How a nanobody meets an acidic, arginine-studded helix on an archaeal HEPN domain

A glutamate sits at the center of this site, on a helix it shares with other acids, arginines and a few greasy residues. The target is a HEPN domain-containing protein from Euryarchaeota, and the binder is a nanobody. Every structure and binding outcome here was computed, none measured, so whether any of these designs really binds is unknown.

Target sequence: MFADAISEAYYAMFHAAKSLLALKDIYPKTHTGVVVQFGLQFVNEGLIEELYAKSFAKAQTKREIADYDIYYEPSKEEAESIVEDAERFLVRIKKAIDEMPKSRI
Starting nanobody: QVQLVESGGGSAQPGGSLRLSCAVSGSTSDVYVLGWFRQAPGKQRELVARIRLLLNTINYADSVKGRFTISRDNGWNTVYLQSNSLKPEDSAVYYCNVKGLNPETGSSIDYWGQGTQVTVSS

Predicted starting complex, target first:
């Protein structure tokens, strides 16, 4: 189901962003907090390109619509676009994690 | 640069099976999608099966669901297409495809193999 694909894509991005923020010892309590802190800590600092913050915010918005609006029926094309954004985001976040100094263990 | 080499094509009887393989080599750290496409004469290239590595999902064309299975070997960077219950309409050149990311631009790069012919007798 296309709405489920959007939600799953968003949650993959969300958990990757949380993992990246944890390397800076930042643990936001809300979904919006994760999106905002990702922008502040990585995009505003020039560590990650702005397009990835836009992809993340777009996916959050689409997931909220898909979960809240019982009449929302996303197209195959819309779902595939979000899924592809998530894939590219995940590749980028893995690279960023590898580039960071190792976190405390 | 990613390099792809397909193998395992050939002739089959209707109802038969073939296992296609694709050896993936080169700079694979930014690869995130593995797939198989096919193209019959006079037709557009079409998706057959796809693995989205980071989302851990698999998609199949409707025409092959329940008959074809895509998979990969962990340590060898090999992608497979197990093609069962073959039909004459499955006759095509099959292409391995890999999608990688240029992380700085956000652009996707598609890599293609040379293709391997599958022929199912009528």

Residues are numbered sequentially along each chain as shown. The glutamate is the target's Glu87, and in the starting model the binder's Arg52, in CDR2, formed a salt bridge with it. The binder's Tyr32, in CDR1, lay over target residues Glu87, Arg88 and Val91, while its Leu54 and Leu55, also in CDR2, covered Leu90 and its neighbors. From CDR3, the binder's Leu101 rested on the target's Arg88 and Val91, and the backbone of Pro103 hydrogen-bonded to the target's Tyr52.

The first design carried Arg52His/Gly106Ser. The binder's Arg52 packed against the target's Val83 and paired with Glu87; its Gly106, in CDR3, lightly touched Leu51, Tyr52 and Arg88. Put simply, Arg52His/Gly106Ser was predicted to make this binder stick to the target much less tightly, and neither edit was kept. The model gave no reliable placement for the new side chains. A likely factor is that histidine, mostly neutral at ordinary pH, is a weaker partner for Glu87 than arginine, though the serine came along too.

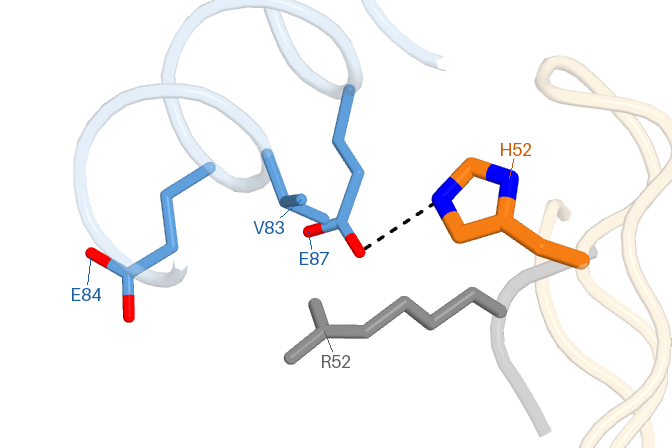
Close-up of Arg52His near the target's Val83, Glu84 and Glu87, with the old side chain in gray, the new one in orange and the target's residues in blue. Only one of the repeated predictions is pictured each time, with dashes for its possible hydrogen bonds; the discussion ignores those that don't recur across predictions.

The next design, again from the starting nanobody, combined Asn102Gln/Thr105Ser in CDR3. Asn102 had only grazed the target's Tyr52, and Thr105 its Leu51. Our model suggests that the pair enhances recognition of the target, a plain gain, and both edits were carried forward. The new side chains touched the same residues just as lightly, but the backbone of the binder's Gly106 now hydrogen-bonded to the target's Arg88. Both edits are small and keep the loop polar, so a slight resettling of CDR3 may explain the gain; which edit mattered is unresolved.

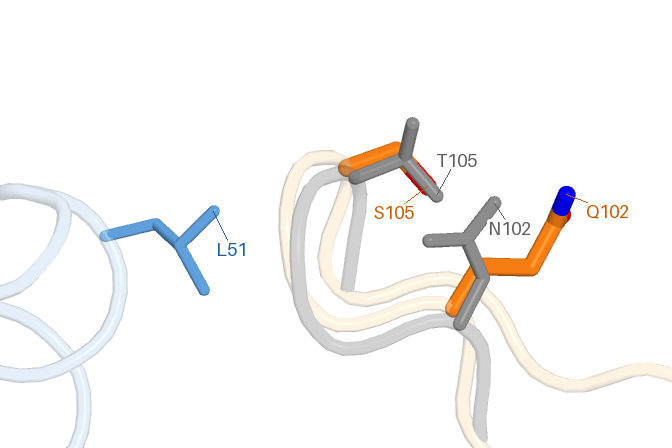
Close-up of Thr105Ser and Asn102Gln, with the target's Leu51.

Leu54Ile/Gly106Asp came next. The binder's Leu54 covered the target's Leu90 and Val91, and Gly106 held its new backbone bond to Arg88. The paired substitution was predicted to reduce affinity for the target by a large margin, so the best design so far stayed in place. No trustworthy position emerged for either new residue. Isoleucine is as greasy as leucine but differently branched, and aspartate adds a charge where there was no side chain; the contacts don't show which did the harm.

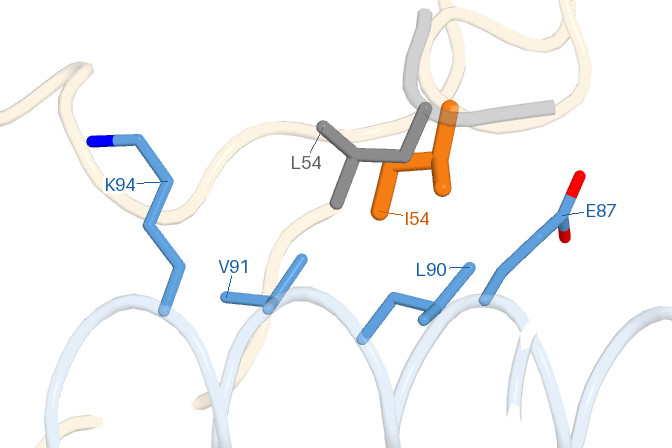
Close-up of Leu54Ile, with the target's Glu87, Leu90, Val91 and Lys94.

Leu101Asn was then tried alone. The binder's Leu101 rested on the target's Arg88, Val91 and Arg92. With this edit, predicted binding improved greatly over the best design so far, and the asparagine was kept. It hydrogen-bonded to the target's Tyr52 while still packing on Arg88 and Val91, although the binder's Pro103 lost its packing on Lys95. The likely reason is polarity: asparagine can hydrogen-bond to a tyrosine through its side chain, and leucine cannot.

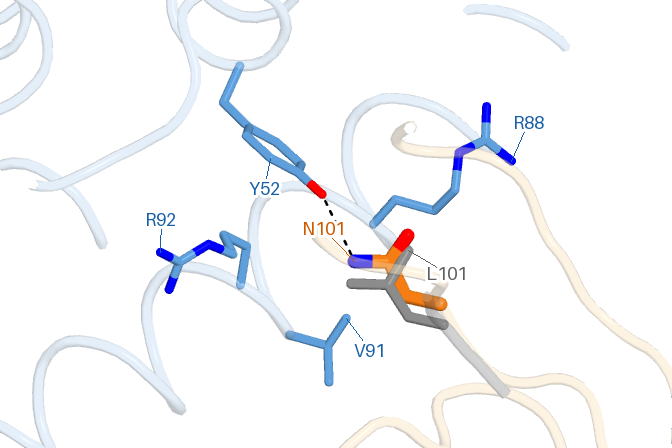
Close-up of Leu101Asn, with the target's Tyr52, Arg88, Val91 and Arg92.

Val33Thr/Asp110Val followed. The binder's Val33, in CDR1, only brushed the target's Glu87, and Asp110, in CDR3, had no steady contact with the target. What the pair does to predicted binding is strengthen it, by a plain margin, and both edits joined the best design so far. Thr33 hydrogen-bonded to Glu87, Tyr32 gained a hydrogen bond to the target's Glu84, and the binder's Lys99 formed a salt bridge with that same glutamate. Threonine's hydroxyl suits an acidic neighbor better than valine does, which may account for part of the gain; Val110 still touched nothing, and its share is unknown.

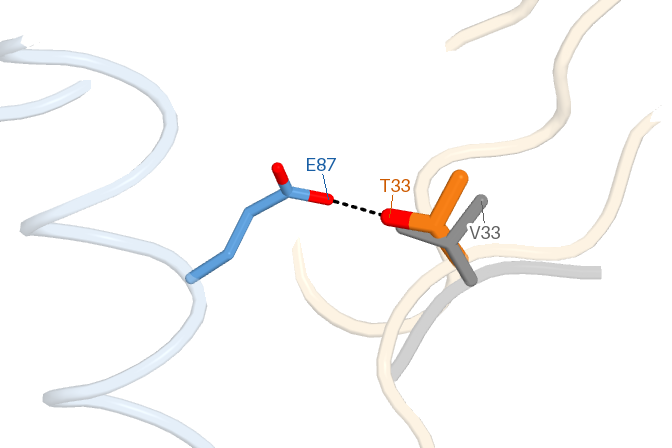
Close-up of Val33Thr, with the target's Glu87.

Next door in CDR1, Val31Thr was made alone. The binder's Val31 made only slight contact with the target's Val91. The predicted direction was sharply downward, and valine stayed. The threonine could not be placed with confidence. It is about valine's size but more polar, which may suit a greasy neighbor less well, yet so slight a contact hardly explains so large a loss.

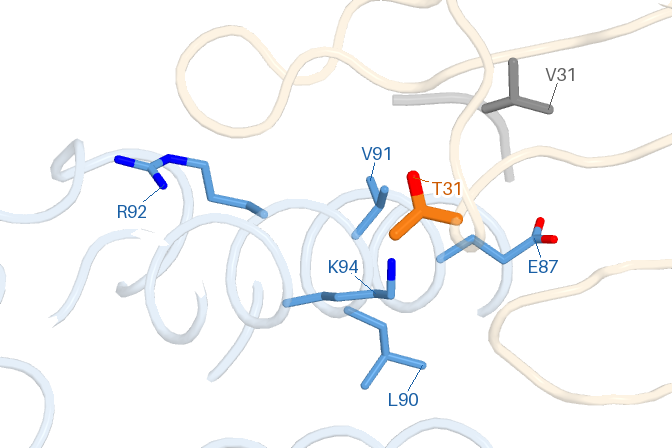
Close-up of Val31Thr, laid onto the earlier design's pose, with the target's Glu87, Leu90, Val91, Arg92 and Lys94.

Tyr32Leu/Arg52Asn changed two central residues. The binder's Tyr32 hydrogen-bonded to the target's Glu84 and packed along Glu84, Glu87, Arg88 and Val91, while Arg52 held its salt bridge to Glu87. Put simply, the two edits together were predicted to make the binder stick far less tightly, and the best design so far was unchanged. The modelled complex was too uncertain to assign new contacts. The pair removes both an aromatic hydroxyl and a positive charge facing acids, a plausible cause, though the two losses can't be separated.

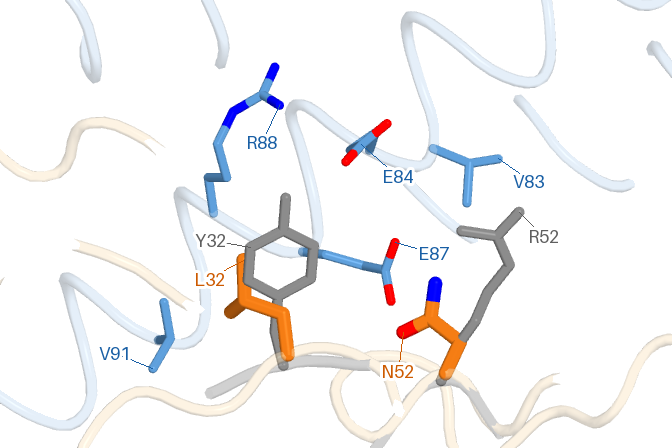
Close-up of Tyr32Leu and Arg52Asn, laid onto the earlier design's pose, with the target's Val83, Glu84, Glu87, Arg88 and Val91.

Leu55Lys/Glu104Asn was next. The binder's Leu55 packed on the target's Glu87 and Leu90, and Glu104, in CDR3, lightly touched Glu49 and Leu51. Our model suggests that this pair strongly hinders recognition of the target, and neither edit was carried forward. Lys55 ended up beside only the target's Glu8, Asn104 still skimmed Glu49, and Thr33 lost its hydrogen bond to Glu87. Lysine is a poor replacement for a greasy side chain against Leu90, which probably contributed.

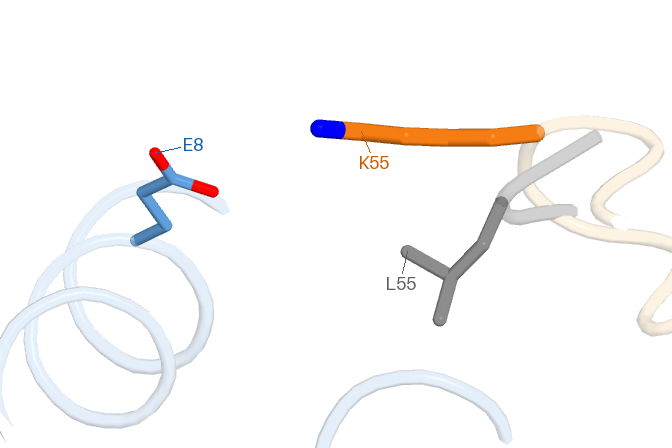
Close-up of Leu55Lys beside the target's Glu8, with the old binder laid onto the new pose.

Asn101Tyr returned to the position changed earlier from leucine. The binder's Asn101 hydrogen-bonded to the target's Tyr52 and packed on Arg88 and Val91. The substitution was predicted to reduce affinity for the target by a wide margin, and asparagine was retained. Tyr101 actually kept all those contacts. What disappeared lay around it: the backbone bonds from the binder's Pro103 to Tyr52 and from Gly106 to Arg88, and the Ser108 hydrogen bond to Glu84. Tyrosine's greater bulk probably disturbed the loop.

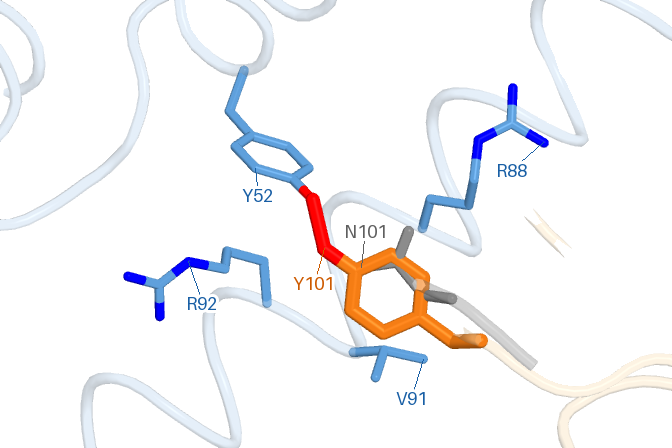
Close-up of Asn101Tyr, with the target's Tyr52, Arg88, Val91 and Arg92.

Tyr32His tested the CDR1 tyrosine by itself, with its hydrogen bond to the target's Glu84 and its packing on Glu84, Glu87, Arg88 and Val91. Predicted binding deteriorated badly against the best design so far, which kept its tyrosine. His32 still packed on Glu87, Arg88 and Val91 but lost Glu84 altogether, and the binder's Arg52 lost its salt bridge to Glu87. Histidine is a smaller ring without tyrosine's hydroxyl, a likely reason for the poorer fit.

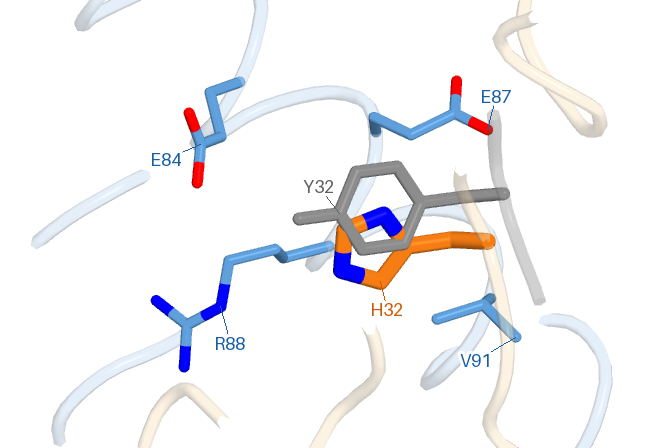
Close-up of Tyr32His, with the target's Glu84, Glu87, Arg88 and Val91.

Thr33Val/Gly106Glu put back the original valine in CDR1 and added an acid in CDR3. The binder's Thr33 hydrogen-bonded to the target's Glu87, and the backbone of Gly106 to Arg88. What this pair does to predicted binding is weaken it, plainly though less drastically than many edits here, and neither was kept. Val33 merely brushed Glu87, whereas the backbone bond at 106 survived. The binder's Arg50 gained a salt bridge with the target's Glu80, but Ser108 lost its bond to Glu84. Losing threonine's hydrogen bond is a reasonable partial explanation; the glutamate's effect is not isolated.

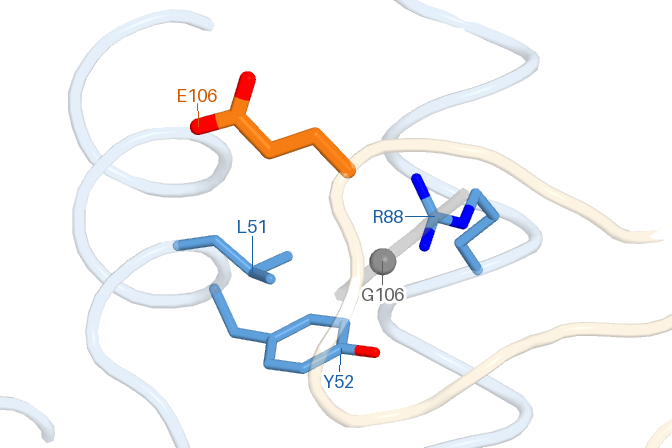
Close-up of Gly106Glu, with the target's Leu51, Tyr52 and Arg88.

Pro103Asp/Ser105Val worked further along CDR3. The backbone of the binder's Pro103 hydrogen-bonded to the target's Tyr52, and Ser105 lightly touched Leu51. The predicted direction was steeply downward, leaving the best design so far as it was. Neither new side chain settled into a dependable position, so the contacts don't explain the result. Swapping a rigid proline for a charged, more flexible residue may have unsettled the loop.

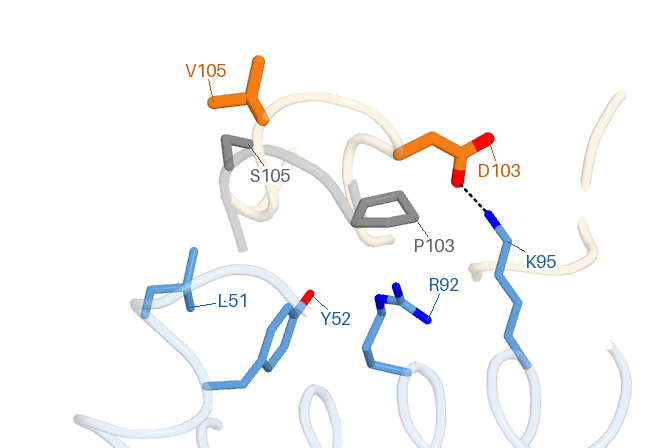
Close-up of Pro103Asp and Ser105Val, with the target's Leu51, Tyr52, Arg92 and Lys95.

The same two positions were changed again as Pro103Lys/Ser105Trp, from the same starting contacts with the target's Tyr52 and Leu51. Put simply, this version too was predicted to stick to the target far less tightly, and proline and serine stayed. The backbone bond from position 103 to Tyr52 persisted, and Trp105 touched Leu51 no more firmly than serine had. Lys103, however, lay against the target's Arg92, where two positive charges would be expected to repel.

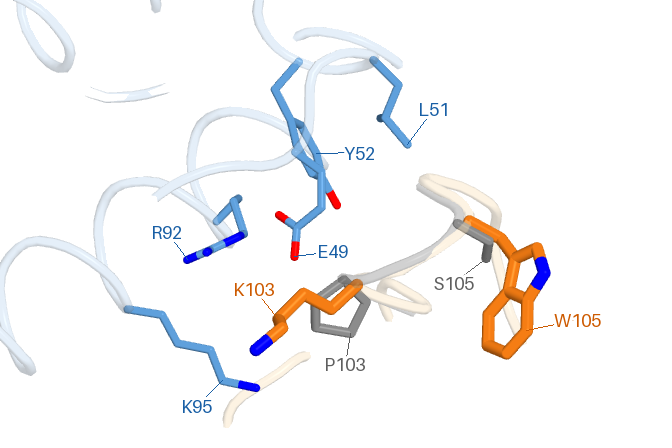
Close-up of Pro103Lys and Ser105Trp, with the target's Glu49, Leu51, Tyr52, Arg92 and Lys95.

Arg52Tyr/Pro103Asn replaced the binder's arginine, paired with the target's Glu87 and packed on Val83, along with the proline whose backbone bonded to Tyr52. Our model suggests that the pair greatly hinders recognition of the target, and it was set aside. Tyr52 of the binder packed on Val83, Glu84 and Glu87 and hydrogen-bonded to Glu84, while Asn103 hydrogen-bonded to the target's Lys95. These new contacts did not compensate, perhaps because a neutral tyrosine cannot replace arginine's charge beside Glu87.

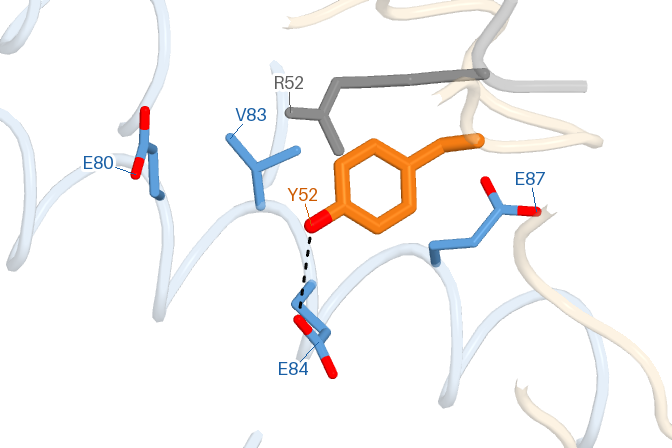
Close-up of Arg52Tyr, with the target's Glu80, Val83, Glu84 and Glu87.

Arg52Glu/Ser108Trp changed the arginine once more, together with the binder's Ser108, in CDR3, which hydrogen-bonded to the target's Glu84 and Arg88. The combined substitution was predicted to reduce affinity for the target by a large margin, and neither edit was kept. The model offered no firm arrangement of the new residues. Glutamate at 52 would bring a negative charge toward Glu87, a probable source of repulsion, though the bulky tryptophan may also have contributed.

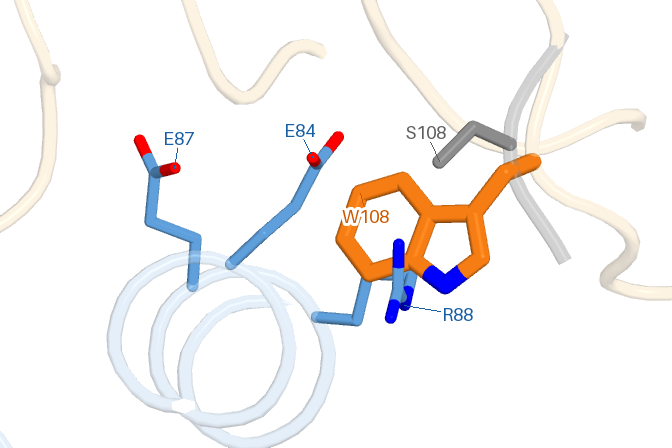
Close-up of Ser108Trp, laid onto the earlier design's pose, with the target's Glu84, Glu87 and Arg88.

Glu104Asp was a single, conservative edit. The binder's Glu104 lightly touched the target's Glu49 and Leu51. Predicted binding held steady against the best design so far, which was left as it was. Asp104 sat close to Glu49, acid near acid. Since the edit shortens the side chain but preserves its charge, little change is unsurprising at so lightly engaged a position.

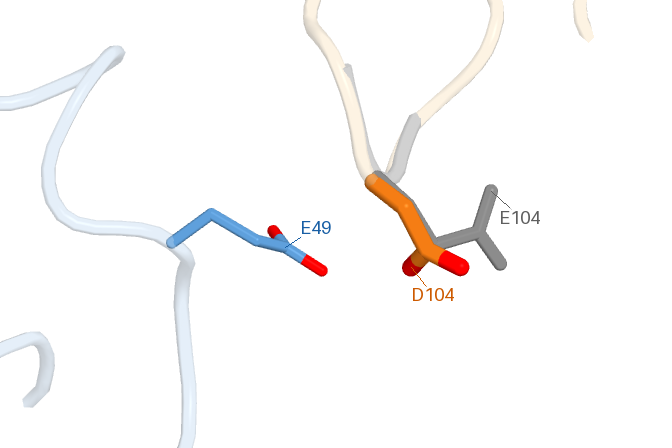
Close-up of Glu104Asp, with the target's Glu49.

Glu104Leu/Gly106Arg altered that position again, along with the glycine whose backbone bonded to the target's Arg88. What the pair does to predicted binding is weaken it severely, and neither edit was carried forward. Leu104 still touched Glu49 lightly, and the backbone bond from 106 remained, but the binder's Ser108 lost its hydrogen bonds to Glu84 and Arg88. Adding a large, positively charged side chain near Arg88 may have disturbed the loop, although the leucine's part is unknown.

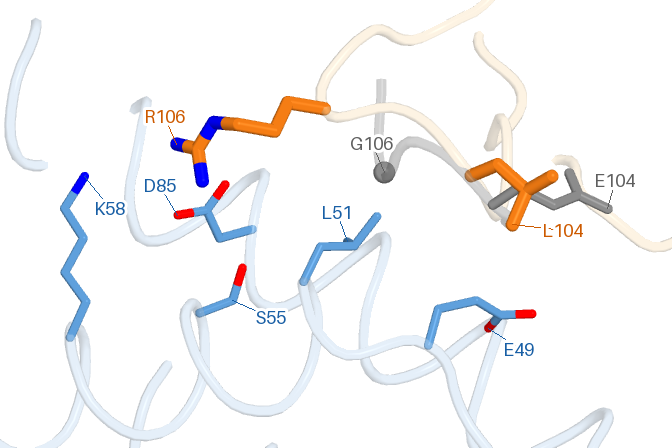
Close-up of Gly106Arg and Glu104Leu, with the target's Glu49, Leu51, Ser55, Lys58 and Asp85, and the old binder laid onto the new pose.

The overall best was therefore the design that had gained Val33Thr/Asp110Val, on top of Asn102Gln/Thr105Ser and Leu101Asn. It was predicted to bind far better than the starting nanobody, with a confidently modelled interface.

Best nanobody: QVQLVESGGGSAQPGGSLRLSCAVSGSTSDVYTLGWFRQAPGKQRELVARIRLLLNTINYADSVKGRFTISRDNGWNTVYLQSNSLKPEDSAVYYCNVKGNQPESGSSIVYWGQGTQVTVSS

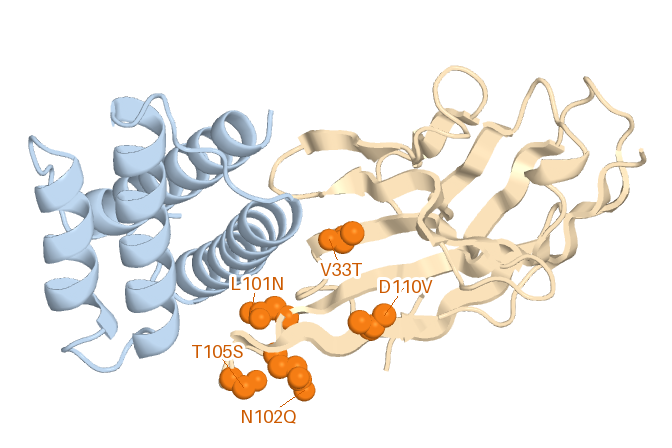
The whole complex, with the target in pale blue, the binder in pale orange and the side chains that differ from the start as orange spheres.

The predictions favor a binder that answers this helix's acids with positive charge and hydrogen bonds while covering its greasy patches. At position 52 they favor arginine, facing the target's Glu87: histidine, asparagine, tyrosine and glutamate all came with large predicted losses, though always alongside another edit. At 32 they favor tyrosine, which reaches Glu84 and spans Glu87, Arg88 and Val91; histidine alone was much worse. Threonine at 33 looks helpful through its bond to Glu87, and valine is favored at 31, for reasons the contacts leave open. Leucines at 54 and 55 suit Leu90 and its surroundings, though each was tested only in a pair.

In CDR3, asparagine at 101 has the clearest support, since both leucine and the bulkier tyrosine were predicted to be much worse. Proline at 103, glycine at 106 and small, polar serines at 105 and 108 are the safer choices, again judged from paired edits. Position 104 tolerates a shorter acid. Asp30, paired with the target's Lys95, and Lys99, paired with Glu84, look useful but were never varied. What to avoid, on these predictions, is acid facing Glu87, extra positive charge near Arg92, and bulk in the tightly fitted CDR3 loop, even where an individual contact appears to survive.